# Mutating an antibody Fv against a Xanthomonas integrase SAM-like domain protein

The target is an integrase SAM-like N-terminal domain-containing protein from Xanthomonas.

Target sequence: MTLSALIDRYVKDLGKFRPMSATRGNLKRCEESLGEREVTTLTGQDILTHIGQRKAGPATVTIELGFLDEVLAAGRSLWSMTIPDVATATRPVLRRAGAIAKPVSATGGRRRRSWTT

Starting Fv, heavy chain (HC) and light chain (LC), each numbered sequentially: VH: QVQLVQSGAEVKKPGSSVKVSCKASGDSINNYAFSWVRQAPGQGLEWMGGILSKLGMTNYAPKFQDTVTITADKSTNTVYMEMRSLRSEDTAVYYCASKNLRADDRTYREPWGQGTLVTVSS VL: QSALTQPASVSGSPGQSITISCTGTSSDVLEDDFVSWYQQHPGKAPKLMIFDANKRPSGVSNRFSGSKSGNTASLTISGLQVEDEADYYCSSLGNTTPVVVFGGGTKLTVL

All structures and effects here are computed predictions, and none has been confirmed by experiment.

1. The LC mutations L93G and N95S, both in CDR-L3, are predicted to weaken binding greatly. In the starting design, L93 packs against target G15, K16 and M20, while N95 touches S21 and hydrogen bonds with the backbone at M20 and S21. The variant has no reliable placement on the target. Glycine removes a hydrophobic side chain and loosens the loop, a plausible cost, but the two mutations cannot be judged separately.

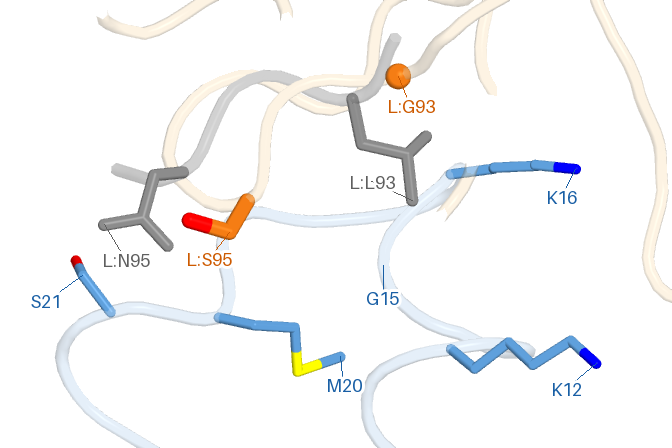
LC L93G and N95S near target G15, K16, M20 and S21, with old side chains in gray, new ones in orange and target residues in blue. Here and below, any dashes link polar atoms that lie close in one sampled model; only those that persist from model to model count as bonds in the text.

2. For LC F34Y in CDR-L1, the predicted effect is strongly negative. F34 lies against target V11, K12 and M20, and with tyrosine the complex can no longer be modelled with confidence. Only a hydroxyl is added, which suggests little room, or no polar partner, at the tip of the ring.

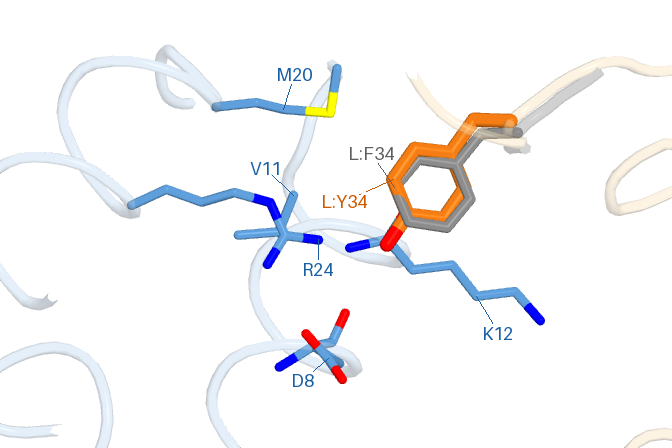
LC F34Y overlaid on the earlier pose, beside target V11, K12 and M20.

3. HC I51W with LC D32W is predicted to bind far worse. I51 in CDR-H2 only grazes target F17, and D32 in CDR-L1 sits at the fringe of target M20 and R24. No dependable pose emerges. A light contact need not mean free space, and either tryptophan could crowd its own loop.

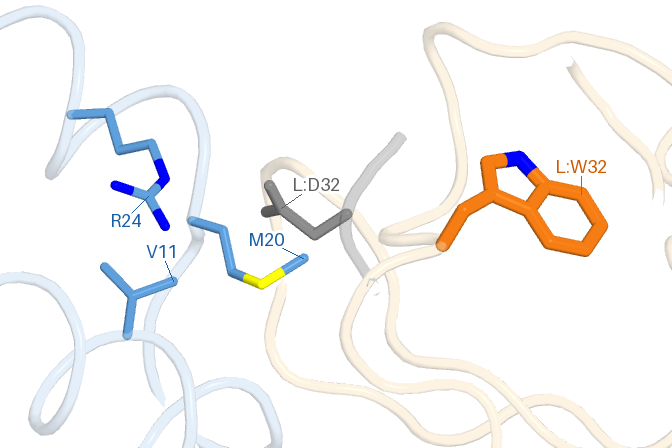
LC D32W superimposed on the earlier pose, near target V11, M20 and R24.

4. HC A33I in CDR-H1 is predicted to strengthen binding. Both the old and the new residue pack against target F17, so the partner is unchanged. The larger, branched side chain probably covers the aromatic ring more fully. This design becomes the running best, and A33I is carried forward.

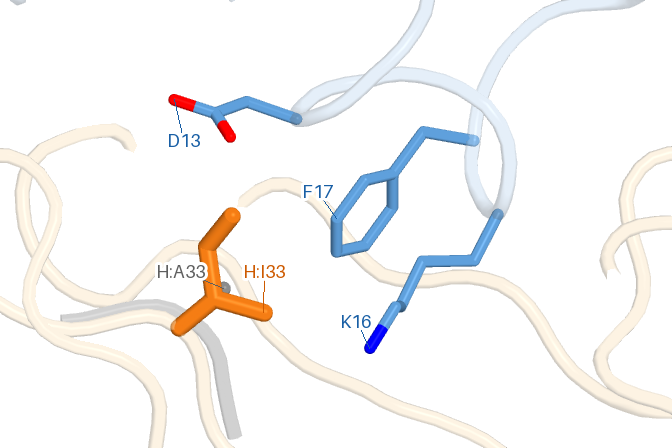
HC A33I with target D13, K16 and F17.

5. HC G50Y in CDR-H2 is predicted to be highly deleterious. G50 makes only slight contact with target F17, and the tyrosine variant finds no convincing fit. The absence of a side chain here may be what leaves room for the target loop.

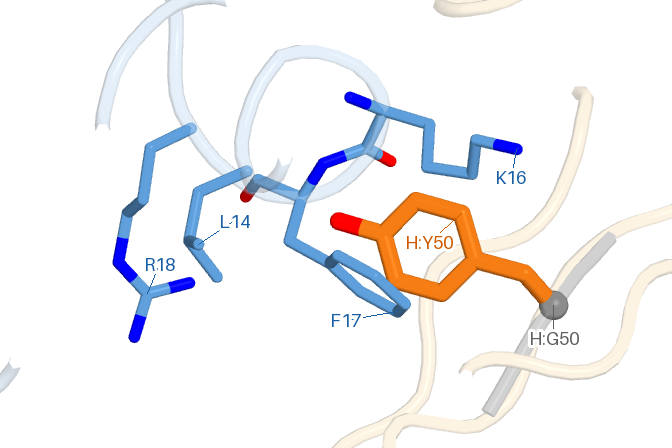
HC G50Y laid onto the earlier pose, with target L14, K16, F17 and R18.

6. Together, HC M57A and L101D are predicted to weaken binding sharply. M57 in CDR-H2 rests on target F17, R18 and W115. L101 in CDR-H3 packs against target D13 and hydrogen bonds through its backbone to R9 and W79. The variant's pose is uncertain. Alanine gives up hydrophobic surface and aspartate could repel D13, so either may be responsible.

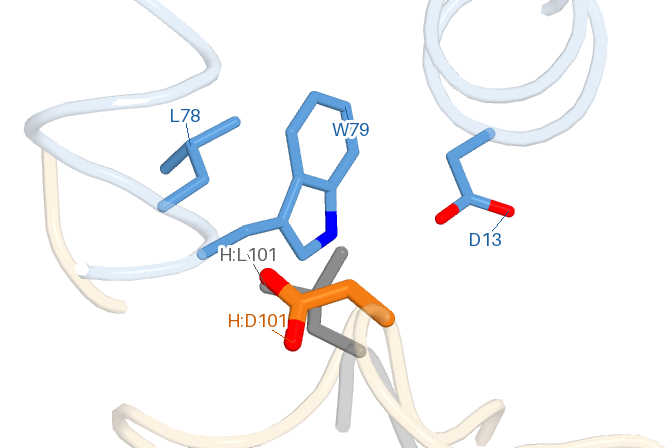
HC L101D overlaid on the earlier pose, near target D13, L78 and W79.

7. The predicted effect of LC L93F with G94R is strongly negative. In CDR-L3, L93 fits against target G15, K16 and M20, and G94 just brushes M20. With both enlarged, no trustworthy complex is obtained. Crowding is a reasonable guess, as is an extra positive charge near a target segment rich in lysine and arginine.

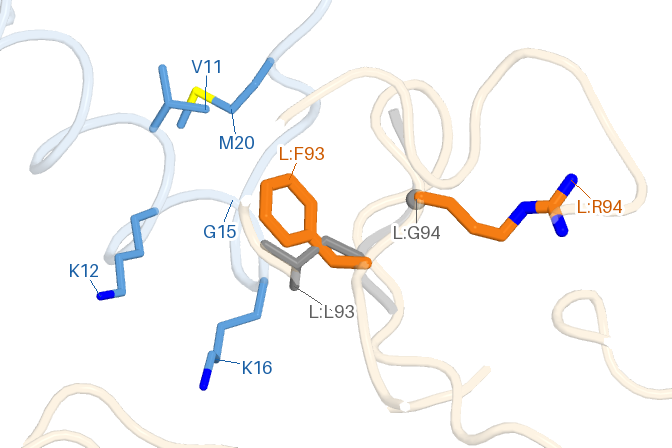
LC L93F and G94R with target K12, G15, K16 and M20.

8. HC L52K with LC P98D is predicted to bind much worse. L52 in CDR-H2 contacts target F17 and L78, while P98 in CDR-L3 lies along target K16 through P19. The variant cannot be placed with any certainty. Both mutations put charges where nonpolar side chains packed, and losing proline may also relax the loop.

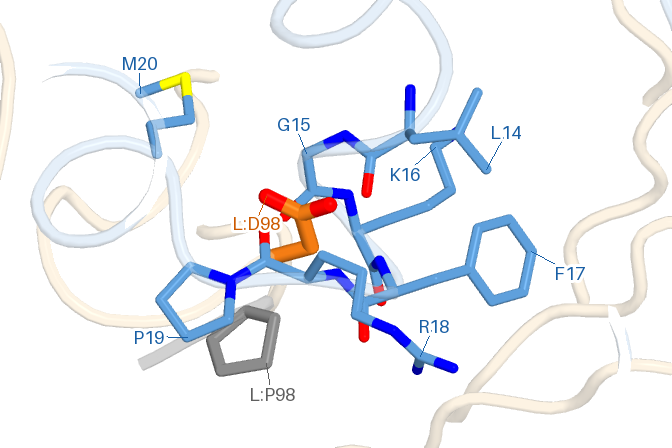
LC P98D superimposed on the earlier pose, along target K16, F17, R18 and P19.

9. LC F34L is predicted to be neutral. Leucine keeps the packing on target K12 and M20 but loses V11. Elsewhere, HC framework residue W47 loses contact with target K16, and LC P98 with target P19. An aromatic ring therefore seems dispensable at LC 34 if a compact hydrophobic side chain replaces it. The running best keeps F34.

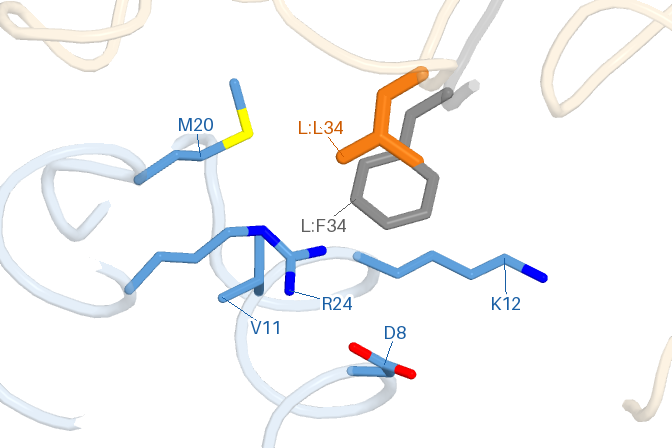
LC F34L beside target V11, K12 and M20.

10. LC F34W is predicted to be severely deleterious. The phenylalanine's packing on target V11, K12 and M20 gives way to a complex with no well-defined pose. Read with steps 2 and 9, this suggests a size limit: leucine and phenylalanine fit, while the larger and more polar tyrosine and tryptophan do not.

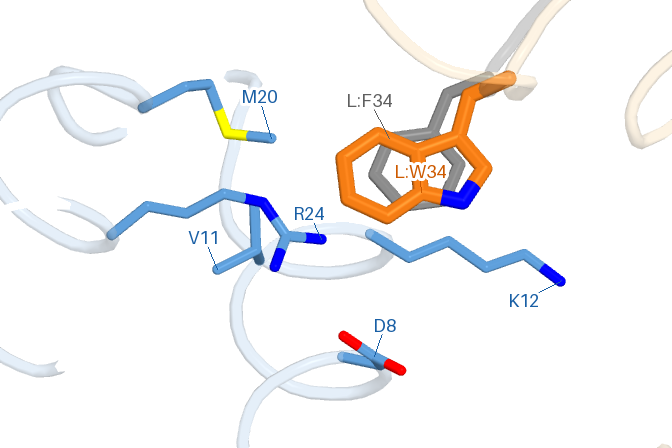
LC F34W beside target V11, K12 and M20.

11. HC L101Y and R102E in CDR-H3 are predicted to weaken binding greatly. Y101 retains the backbone hydrogen bonds to target R9 and W79, and packs on L78 instead of D13. R102 skims target R9 and S80, and E102 lightly touches these as well as L78 and W79. Such modest contact changes do not explain so large a loss.

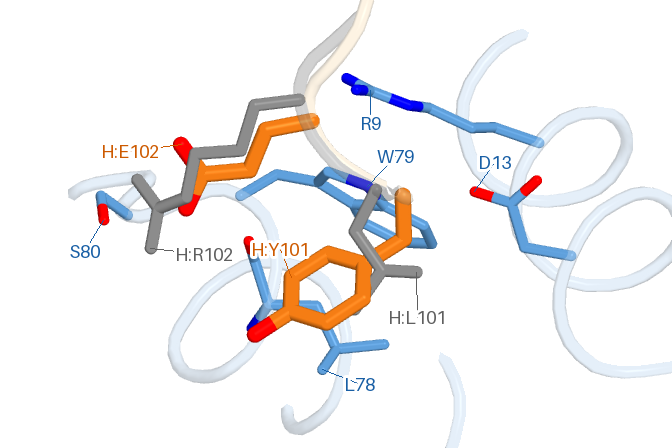
HC L101Y and R102E among target R9, D13, L78, W79 and S80.

12. For HC K54W with LC D52E, the predicted effect is very negative. K54 in CDR-H2 hydrogen bonds to the backbone of target S77, and D52 in CDR-L2 forms a salt bridge with target K12. The variant settles into no credible arrangement. Tryptophan is unlikely to reproduce the lysine's bond, and glutamate keeps the charge but may reach too far. Their shares are unknown.

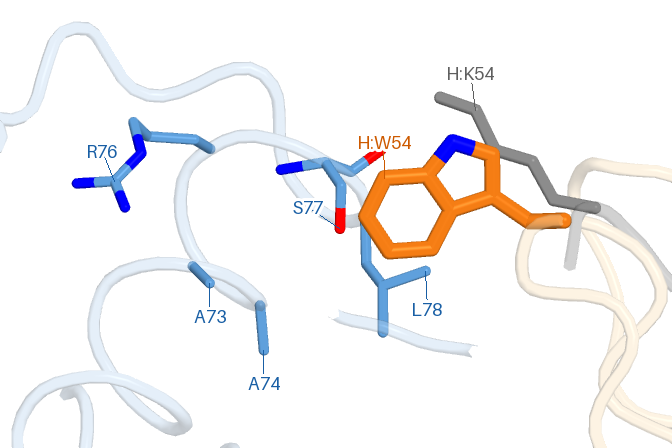
HC K54W laid onto the earlier pose, near target R76, S77 and L78.

13. HC T58I with LC N95Y is predicted to bind better. HC 58 in CDR-H2 only grazes target F17, before and after. LC Y95 preserves the backbone hydrogen bonds to target M20 and S21 and extends its packing from S21 to M20. On the HC, K54 gains contact with target L78, M57 trades W115 for L14, L101 leaves D13, and K99 comes near the like-charged K12. The ring on M20 is an appealing explanation, but neither mutation is tested alone. Both are carried into the new running best.

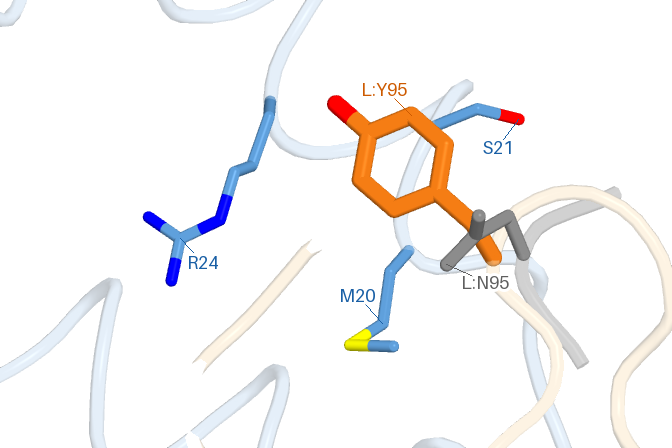
LC N95Y with target M20, S21 and R24.

14. HC I51T is predicted to leave binding about the same. Threonine, like isoleucine, makes only marginal contact with target F17. HC K99 is no longer close to target K12, with no evident predicted gain. This position apparently tolerates a smaller, polar side chain, and the running best keeps I51.

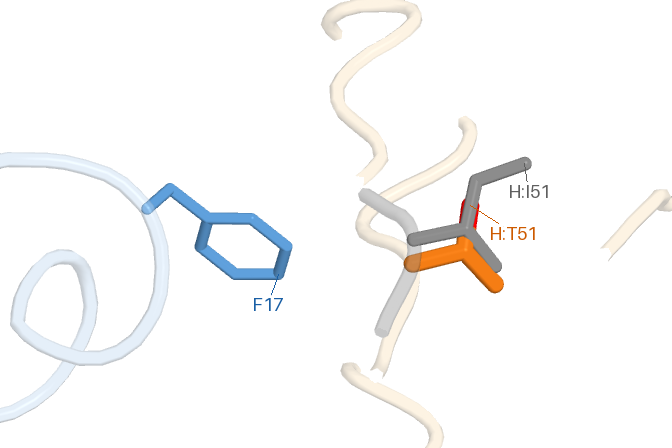
HC I51T beside target F17.

The best design overall comes from step 13 and carries HC A33I, HC T58I and LC N95Y. It is predicted to bind far better than the start, with moderate confidence in the modelled interface.

Final sequence: VH: QVQLVQSGAEVKKPGSSVKVSCKASGDSINNYIFSWVRQAPGQGLEWMGGILSKLGMINYAPKFQDTVTITADKSTNTVYMEMRSLRSEDTAVYYCASKNLRADDRTYREPWGQGTLVTVSS VL: QSALTQPASVSGSPGQSITISCTGTSSDVLEDDFVSWYQQHPGKAPKLMIFDANKRPSGVSNRFSGSKSGNTASLTISGLQVEDEADYYCSSLGYTTPVVVFGGGTKLTVL

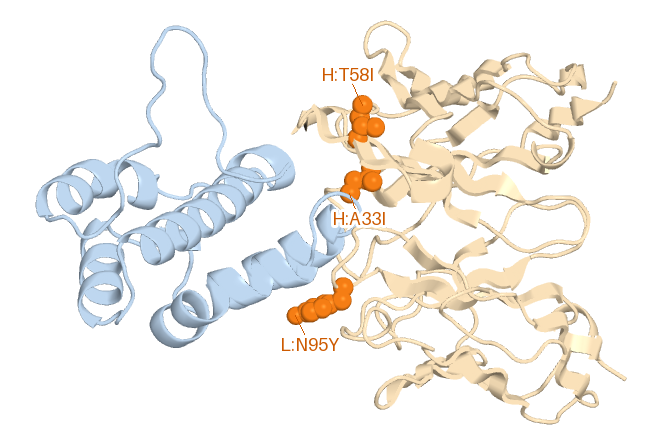
The final complex, with the target in pale blue, the binder in pale orange and side chains that differ from the start as orange spheres.

The predictions favor hydrophobic cover for target F17, supplied by HC I33, L52 and M57 and LC P98, with isoleucine preferred over alanine at HC 33. Around target M20, they favor phenylalanine or leucine at LC 34, leucine at LC 93, and tyrosine at LC 95, the last supported only together with HC I58. The favored design also keeps its polar anchors: salt bridges from LC D52 to target K12 and HC K99 to target D13, hydrogen bonds from HC S35 and N59 to target K16 and HC K54 to target S77, and the backbone bonds of HC L101 and LC Y95.

The clearest things to avoid are tyrosine or tryptophan at LC 34 and tyrosine at HC 50. Paired mutations also argue, less specifically, against placing charges at nonpolar packing positions, trimming those side chains, or adding bulk at HC 51, 54 and 101 and LC 32, 93 and 94.